Mutating an antibody Fv against ribosomal silencing factor RsfS

The target was ribosomal silencing factor RsfS from unclassified Candidatus Omnitrophota.

Target sequence: MKAQQKIDLICKAAYGKKAEEIVIMEMNGRSSFCDCFILMSAPSTVRVRAIVDFIGESMKKKGLSLKHREGYAECTWVLLDYGEVVVHVFHHPTRLFYALENLWGDAPKRNFIK

Starting heavy and light chains, each numbered sequentially: VH: EVQLLESGGGLVQPGGSLRLSCAASGFTVSDNNMAWVRQAPGKGLEWVSLLISYIDSTYYADSVKGRFTISRDNSKNTLFLQMNRLRVEDTAVYFCVRLDSDYPFLFVLWGRGTLVTVSS VL: DIQMTQSPSTLSASVGDRVTMTCRASQTVENVLAWYQQKPGKAPKLLIYQASTLYSGIPSRFSGSGSGTEFTLTISSLQPDDVATYYCQQRLYTPTFGLGTKVEIK

Computed backbone of the complex, before any changes:
Amino acid sequence: MKAQQKIDLICKAAYGKKAEEIVIMEMNGRSSFCDCFILMSAPSTVRVRAIVDFIGESMKKKGLSLKHREGYAECTWVLLDYGEVVVHVFHHPTRLFYALENLWGDAPKRNFIK
Amino acid sequence: EVQLLESGGGLVQPGGSLRLSCAASGFTVSDNNMAWVRQAPGKGLEWVSLLISYIDSTYYADSVKGRFTISRDNSKNTLFLQMNRLRVEDTAVYFCVRLDSDYPFLFVLWGRGTLVTVSS
Amino acid sequence: DIQMTQSPSTLSASVGDRVTMTCRASQTVENVLAWYQQKPGKAPKLLIYQASTLYSGIPSRFSGSGSGTEFTLTISSLQPDDVATYYCQQRLYTPTFGLGTKVEIK
């Protein structure tokens, strides 16, 4: 499956579970471990878990395996590594603190639009 | 045996620089989120800096931004804190800390600490 | 930054006593709170995370409760080994600690 197809599947699943502020960052060699970050947020850790679980189900249904996961037990920040795409699902306050958009502020960004 | 050992503390004048080292054994620094936490003599704890290893990102408390730099040398399995433009209020015991990967800012393994004294 | 207020600042009790100390956050931190024990001259040690979950190897006489802005650490039967300063830490925002509760044997 091509990277854009992974991005579309992930964003669609997240949007369906009420993920907010879905932003796609093109890393373009700025990161050695992936081509793209997908950032999103939710108003509660319960919603973060629901979003993460549904992304996982949707990706598994397409035969796509998760390579690495961090933060799932608490769900304030969950990192999902799907190879060329790394997904970051944040509780709102945690997204503001880590500010990944600022850290790679020169990376091209686009909003997901359903 | 899993442990962290800090070194490099000492007496330094205001405006000076100091580099702290933290040698890890029993686990790999590059596989773990790492932090520095400090405690002024007779005072409470203050988070200083964080390294998120998987995405190689660094974060700093407002009180040290622009003056301190967290880094690592994976070949030596060692974490560093470069401290520049030191102030009297930076006087503290500095702890190297390993975080849990599932619980952000949960400080699960602490070194013994190294004392930094900033005094004229 | 989230201010964490601990009370009392010092607590004296006898061996075997039930000891309770509190931690208040200046705004809700949900359950994203940890408790640490620090003995004199030693590094802090994690006791409790997510407000009420005991960390591995911590004696069951320690327990935590609370959510939102109010949290409690309880030692059901104080032992001499429990003489220490206890810190709460919120982890939902930029991490901040309380100033500690020093527990002493009278």
């Amino acid at each position: 499956m091509k990277a854009q197809q992974k991005i579309d599947l992930i964003c669609k699943a997240a949007y369906g579970k009420k993920a907010e502020e879905i932003v796609i960052m093109e890393m373009n060699g700025r990161s050695s471990f992936c081509d793209c970050f997908i950032l999103m947020s939710a108003p509660s850790t319960v919603r973060v878990r629901a979003i993460v679980d549904f992304i996982g189900e949707s990706m598994k249904k397409k035969g796509l395996s998760l390579k690495h996961r961090e933060g799932y037990a608490e769900c304030t920040w969950v990192l999902l590594d799907y190879g060329e795409v790394v997904v970051h699902v944040f509780h709102h306050p945690t997204r503001l603190f880590y500010a990944l958009e600022n850290l790679w502020g020169d990376a091209p960004k686009r909003n997901f639009i359903k | 045996e899993v442990q962290l050992l800090e070194s490099g503390g000492g007496l330094v004048q205001p405006g000076g620089s100091l580099r702290l080292s933290c040698a890890a054994s029993g686990f790999t620094v590059s596989d773990n989120n790492m932090a520095w936490v400090r405690q002024a003599p007779g005072k409470g704890l203050e988070w200083v800096s964080l390294l998120i290893s998987y995405i190689d990102s660094t974060y700093y408390a407002d009180s040290v931004k622009g003056r301190f730099t967290i880094s690592r040398d994976n070949s030596k399995n060692t974490l560093f804190l470069q401290m520049n433009r030191l102030r009297v209020e930076d006087t503290a015991v500095y702890f190297c800390v390993r975080l849990d990967s599932d619980y952000p800012f949960l400080f699960v393994l602490w070194g013994r600490g190294t004392l930094v004294t900033v005094s004229s | 930054d989230i201010q964490m207020t601990q009370s009392p600042s010092t607590l004296s009790a006898s061996v075997g006593d039930r000891v309770t100390m509190t931690c208040r956050a200046s705004q809700t931190v949900e359950n994203v709170l940890a408790w640490y024990q620090q003995k004199p001259g030693k590094a802090p040690k994690l006791l409790i995370y997510q407000a009420s979950t005991l960390y591995s190897g911590i004696p069951s006489r320690f327990s935590g409760s609370g959510s939102g802005t109010e949290f409690t650490l309880t030692i059901s039967s104080l032992q001499p080994d429990d003489v220490a300063t206890y810190y709460c830490q919120q982890r939902l925002y930029t991490p901040t600690f309380g100033l500690g509760t020093k527990v002493e044997i009278k």

All structures and binding outcomes here were computed, not measured.

The first mutant was heavy Ile52→Leu, in CDR-H2, where isoleucine rested against target Trp77 and Tyr98. The short version: likely no change in binding. Leucine kept both contacts, suggesting that either isomer suited this aromatic patch. The starting design remained the running best.

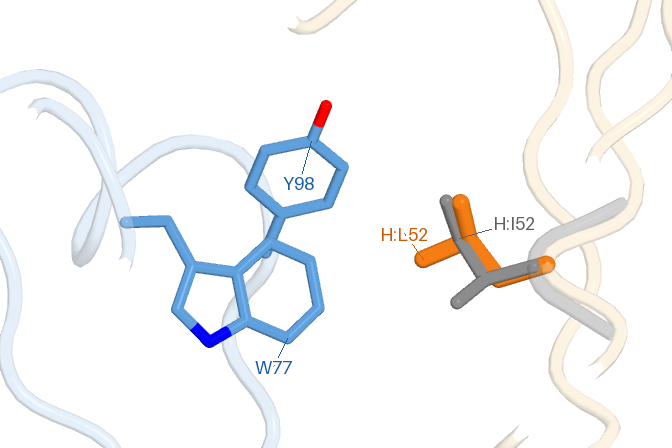
Heavy Ile52→Leu beside target Trp77 and Tyr98, with the old side chain gray, the new one orange and target residues blue. Throughout, dashed lines are the polar contacts of just the one model drawn; the text goes by what most predictions agree on, which may be fewer bonds.

Next came heavy Ile52→Leu + heavy Ser101→Gln + light Val32→Tyr. Besides the Ile52 contacts, heavy Ser101 had a backbone hydrogen bond with target Gly71, and light Val32 grazed target Glu74 and Thr76. In silico, affinity declined sharply relative to the running best. No reliable binding arrangement emerged. Since heavy Leu52 alone was tolerated, the other mutations or the combination were probably responsible.

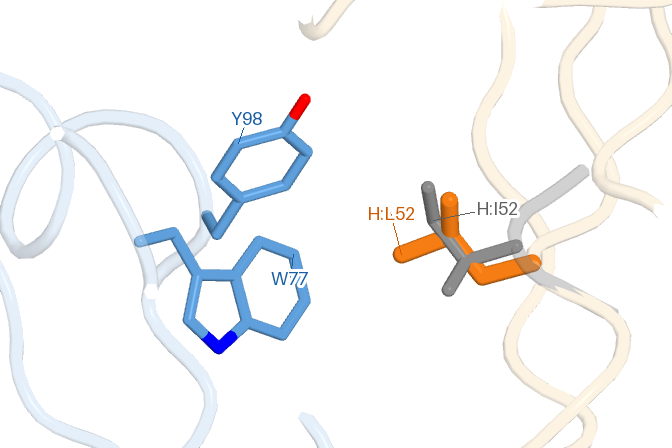
Heavy Ile52→Leu with target Trp77 and Tyr98.

Heavy Pro104→Leu changed a CDR-H3 residue that only brushed target Glu74, Thr76 and Tyr98. With it, the binder may well have bound just as before. Leucine packed against target Trp77 and Tyr98, but light Glu30 lost its hydrogen bond to target His91, perhaps cancelling the gain. Proline stayed.

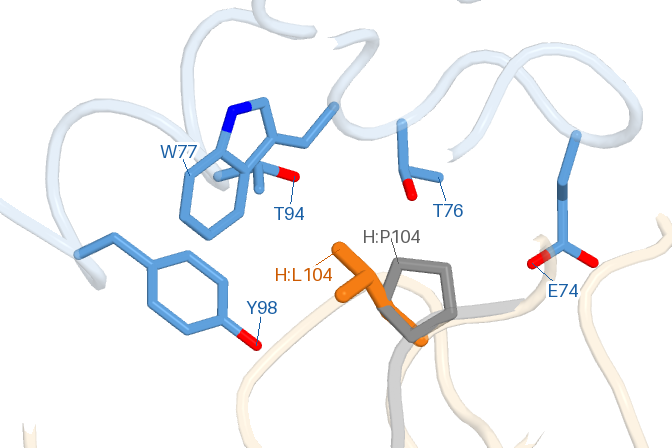
Heavy Pro104→Leu among target Glu74, Thr76, Trp77, Thr94 and Tyr98.

Heavy Tyr54→Arg replaced a CDR-H2 ring that lay against target His68, Leu79 and Asp81 and hydrogen-bonded to the aspartate. Predicted binding far surpassed that of the running best. Arginine formed a salt bridge with target Asp81, hydrogen-bonded to His68 and packed against Phe33, His68 and Leu79. Nearby, heavy Asn33 gained a hydrogen bond to target Glu70. A long side chain with a positive tip apparently suited this partly hydrophobic, partly acidic strand surface. This mutant became the running best.

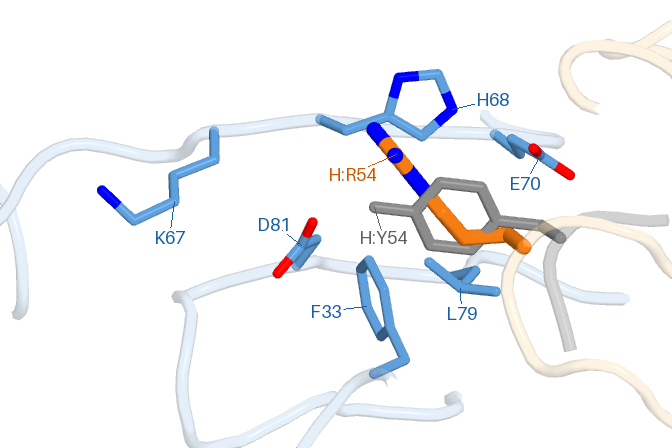
Heavy Tyr54→Arg near target Phe33, His68, Leu79 and Asp81.

Heavy Arg54→Ser exchanged that arginine, the partner of target His68 and Asp81, for a short polar residue. The modelled complex was less stable. Serine hydrogen-bonded to target Glu70 in place of heavy Asn33, but seemed too short to replace the packing and had no charge for the salt bridge. Arginine stayed.

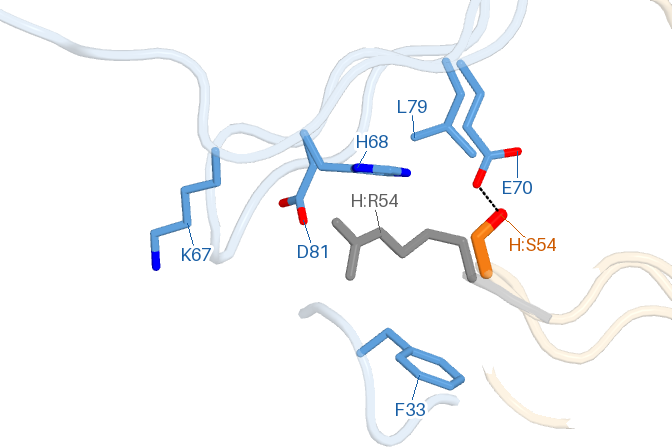
Heavy Arg54→Ser near target His68, Glu70, Leu79 and Asp81.

Heavy Arg54→Ile + light Val32→His + light Arg91→His altered the salt-bridge partners of target Asp81 and Glu74, along with a valine at the interface edge. This mutant was predicted to perform far worse than the running best. It had no dependable placement on the target. Removing both positive charges was a plausible cause, though no single mutation could be blamed.

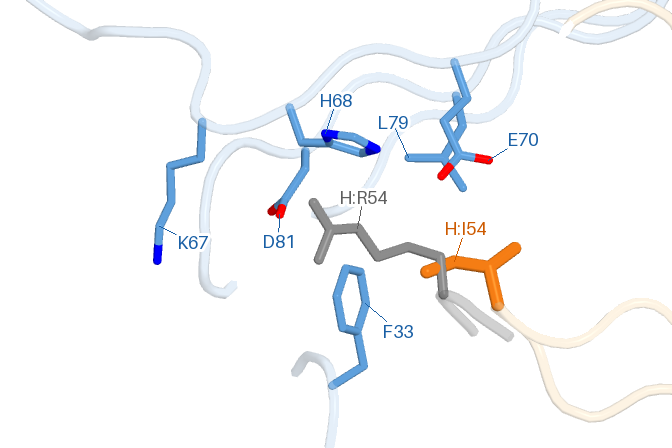
Heavy Arg54→Ile near target His68, Leu79 and Asp81.

In heavy Arg54→Leu + Asp102→Trp + Tyr103→Phe, the arginine changed together with two CDR-H3 residues. Heavy Asp102 had hydrogen-bonded to the backbone of target Gly71 and Tyr72, and heavy Tyr103 had leaned on target Ala73 and Glu74. The short version: likely much worse binding. The modelled arrangement was uncertain, but leucine could not pair with an acid, nor tryptophan mimic a carboxylate, so two polar anchors may have gone at once.

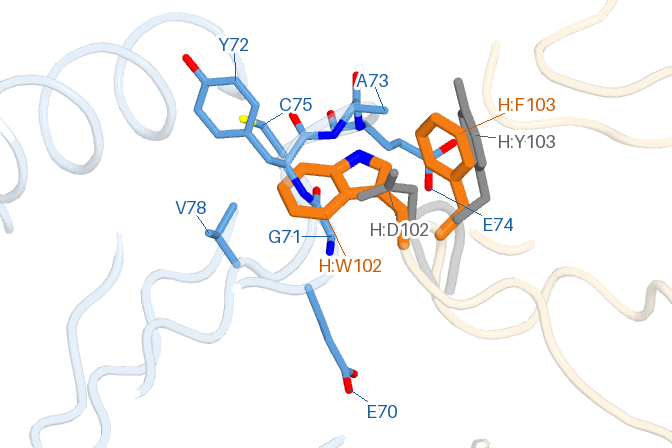
Heavy Asp102→Trp + Tyr103→Phe, overlaid on the earlier design's pose, by target Gly71, Tyr72, Ala73 and Glu74.

Heavy Asp56→Ile + Ser101→Leu + Asp102→Glu followed. Heavy Asp56 had no consistent contact, while Ser101 and Asp102 held the backbone of the target loop at Gly71 and Tyr72. Computed affinity improved over the running best. Heavy Leu101 kept the backbone bond and added packing against target Glu70. Heavy Glu102 hydrogen-bonded to the backbone of target Tyr72 and Ala73, and heavy Ile56 skimmed target Trp104. A closer fit to the loop may have helped, though the effects were not separated. All three mutations were carried forward.

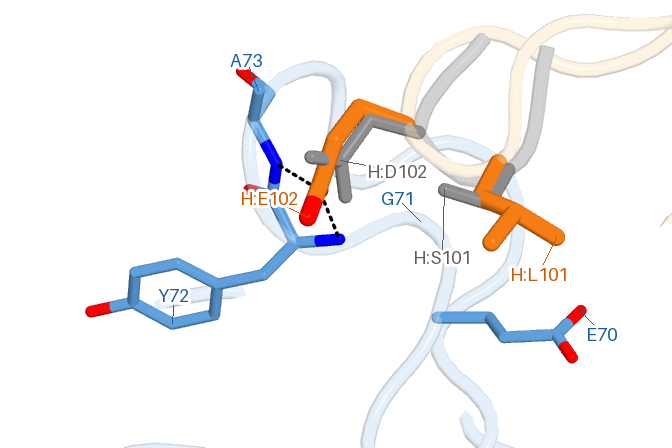
Heavy Asp102→Glu + Ser101→Leu along target Glu70, Gly71, Tyr72 and Ala73.

Then came heavy Ile55→Leu + heavy Ser57→Ile + light Tyr93→Phe. Heavy Ile55 had nestled against target Phe33, Phe37, Leu79 and His88; heavy Ser57 had grazed target Leu100, Leu103 and Trp104; light Tyr93 had covered target Pro93. The mutant may well have bound as avidly as before. Heavy Leu55 met target Leu79 and Val86, heavy Ile57 reached target Phe37, Leu103 and Trp104, and light Phe93 stayed on the proline. The hydrophobic contacts seemed merely redistributed, and nothing was kept.

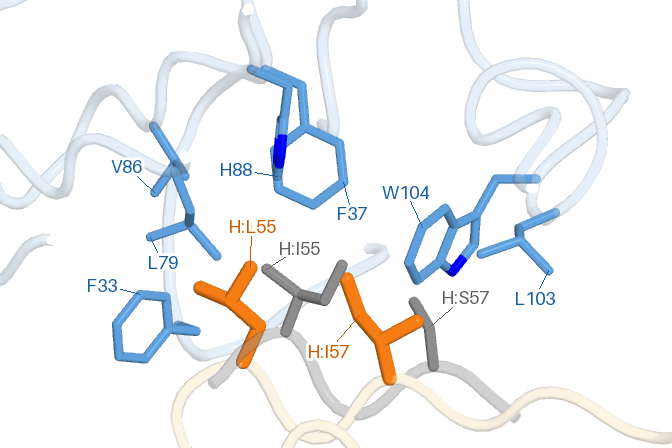
Heavy Ile55→Leu + Ser57→Ile among target Phe37, Leu79, Val86, Leu103 and Trp104.

Heavy Ser57→Ala removed the hydroxyl from the serine bordering target Leu100, Leu103 and Trp104. Predicted binding surpassed that of the running best. Alanine itself made only glancing contact, while heavy Tyr59 gained a hydrogen bond to the backbone of target Tyr98. The contacts explained little, though a small nonpolar residue may have sat more comfortably beside this greasy patch. This became the running best.

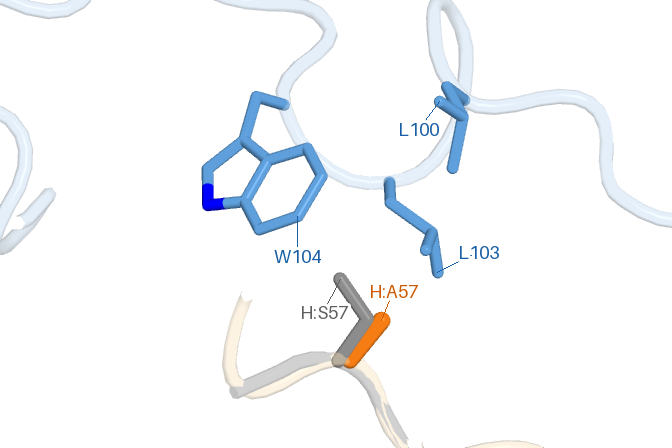
Heavy Ser57→Ala beside target Leu100, Leu103 and Trp104.

Heavy Ile56→Asp restored the original residue where isoleucine skimmed target Trp104. The modelled complex was about equally stable. Aspartate also lay at the fringe, near target Phe33 and Trp104, suggesting that the earlier triple mutant owed its gain mainly to heavy positions 101 and 102. Isoleucine was retained.

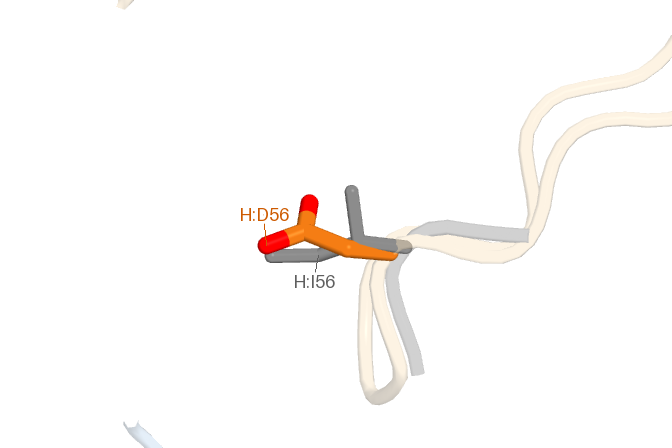
Heavy Ile56→Asp, with no target residue close enough to be drawn.

Heavy Ile55→Phe enlarged a residue then lodged among target Phe33, Phe37, Trp77, His88 and Leu100. It was predicted to perform worse than the running best. The ring picked up target Leu79 and Trp104 but left Phe33 and Leu100, and heavy Arg54 lost its hydrogen bond to target His68. The extra bulk may have disturbed the arginine, and isoleucine stayed.

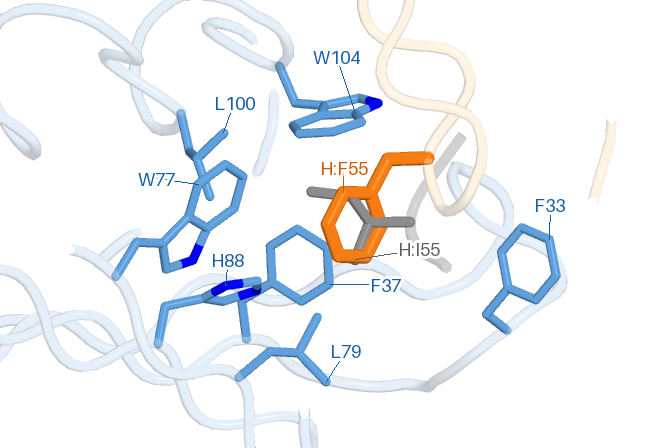
Heavy Ile55→Phe among target Phe33, Phe37, Trp77, Leu79, His88, Leu100 and Trp104.

Heavy Leu101→Ile varied the residue that packed against target Glu70 and bonded through its backbone to Gly71. The short version: likely no change in binding. Both interactions persisted, so the branching point seemed unimportant. Leucine stayed.

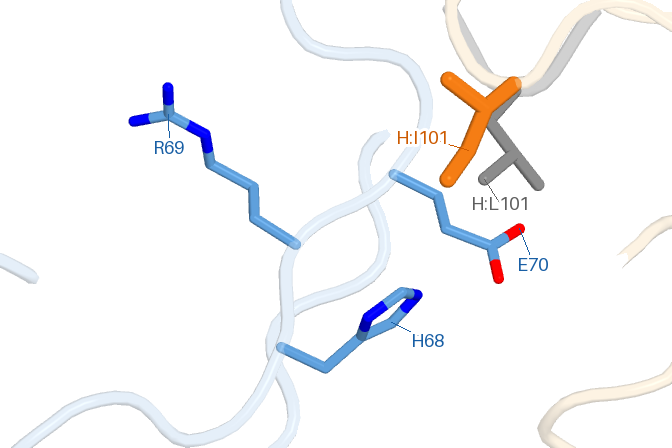
Heavy Leu101→Ile beside target His68, Arg69 and Glu70.

Heavy Arg54→Lys kept the positive charge at the residue engaging target His68, Leu79 and Asp81. In silico, affinity declined relative to the running best. Lysine preserved the packing and salt bridge but not the hydrogen bond to target His68. Arginine's broad guanidinium group could apparently serve both partners, whereas a single amine served one. Arginine was retained.

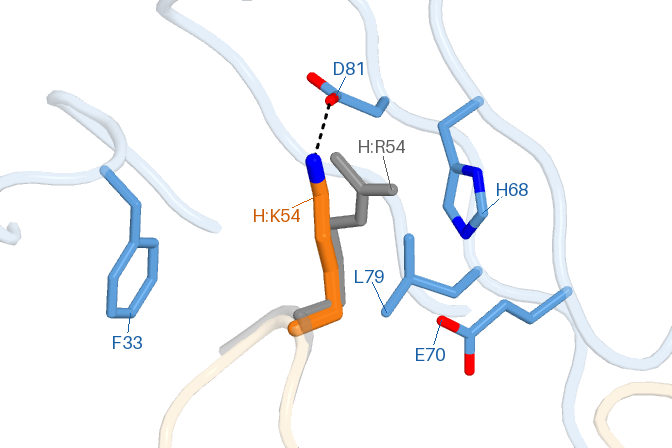
Heavy Arg54→Lys near target His68, Leu79 and Asp81.

Heavy Tyr103→Phe + heavy Phe105→Trp + light Arg91→Ser involved residues that respectively lay against target Ala73 and Glu74, packed against target Phe97 and Tyr98, and formed a salt bridge with target Glu74. The binder may well have bound far less avidly. Both new rings kept their packing, and heavy Trp105 added a hydrogen bond to target Tyr98, but light Ser91 scarcely reached target Glu74. The missing salt bridge was the likeliest cause, though it was not tested alone.

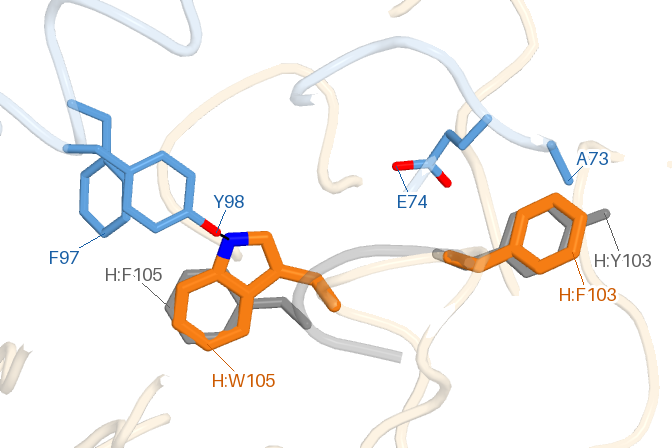
Heavy Phe105→Trp + Tyr103→Phe with target Ala73, Glu74, Phe97 and Tyr98.

Heavy Arg54→Leu + heavy Ile55→Phe + light Tyr93→Phe changed the partners of target Asp81, the hydrophobic patch around Trp77, and Pro93. Predicted binding trailed far behind that of the running best. Heavy Leu54 only brushed target Leu79, and heavy Asn33 lost its bond to target Glu70. Heavy Phe55 packed broadly and light Phe93 stayed on the proline. Losing the arginine's polar contacts probably compounded the cost already seen with heavy Phe55.

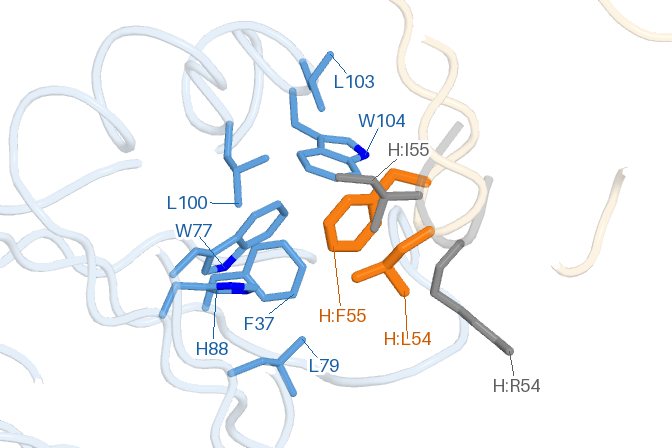
Heavy Ile55→Phe + Arg54→Leu, with the old binder overlaid on the new pose, near target Phe37, Trp77, Leu79, His88 and Trp104.

The overall best design carried heavy Tyr54→Arg + Asp56→Ile + Ser57→Ala + Ser101→Leu + Asp102→Glu. It had a confidently modelled interface and was predicted to bind far better than the start.

Final sequences: VH: EVQLLESGGGLVQPGGSLRLSCAASGFTVSDNNMAWVRQAPGKGLEWVSLLISRIIATYYADSVKGRFTISRDNSKNTLFLQMNRLRVEDTAVYFCVRLDLEYPFLFVLWGRGTLVTVSS VL: DIQMTQSPSTLSASVGDRVTMTCRASQTVENVLAWYQQKPGKAPKLLIYQASTLYSGIPSRFSGSGSGTEFTLTISSLQPDDVATYYCQQRLYTPTFGLGTKVEIK

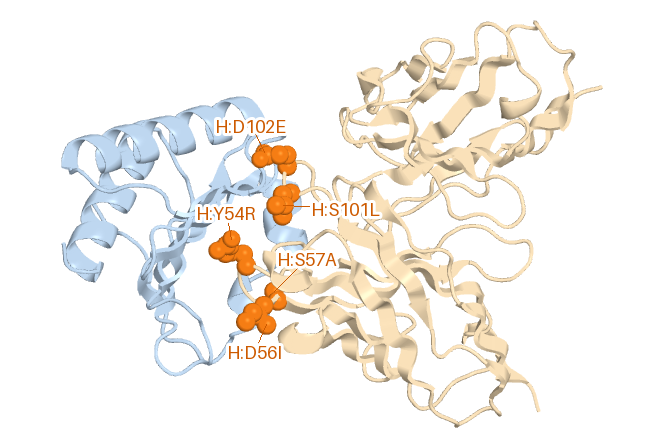
The whole final complex, with the target pale blue, the binder pale orange and side chains that differ from the start as orange spheres.

Against this target, the predictions favored positive partners for two acidic residues: arginine at heavy 54 for target Asp81 and His68, and, on less direct evidence, arginine at light 91 for target Glu74. They favored a medium aliphatic residue at heavy 55 for the patch around target Phe37 and Trp77, and alanine over serine at heavy 57. Along target Glu70 to Glu74, they favored leucine or isoleucine at heavy 101 together with glutamate at heavy 102. Heavy Ile52, Tyr59, Tyr103 and Phe105 and light Tyr93 supplied further packing, while heavy 56 tolerated either residue tried. The predictions argued against replacing either arginine, even with lysine at heavy 54, and against an aromatic ring at heavy 55. Extra hydrophobic contact alone was no guarantee of better predicted binding.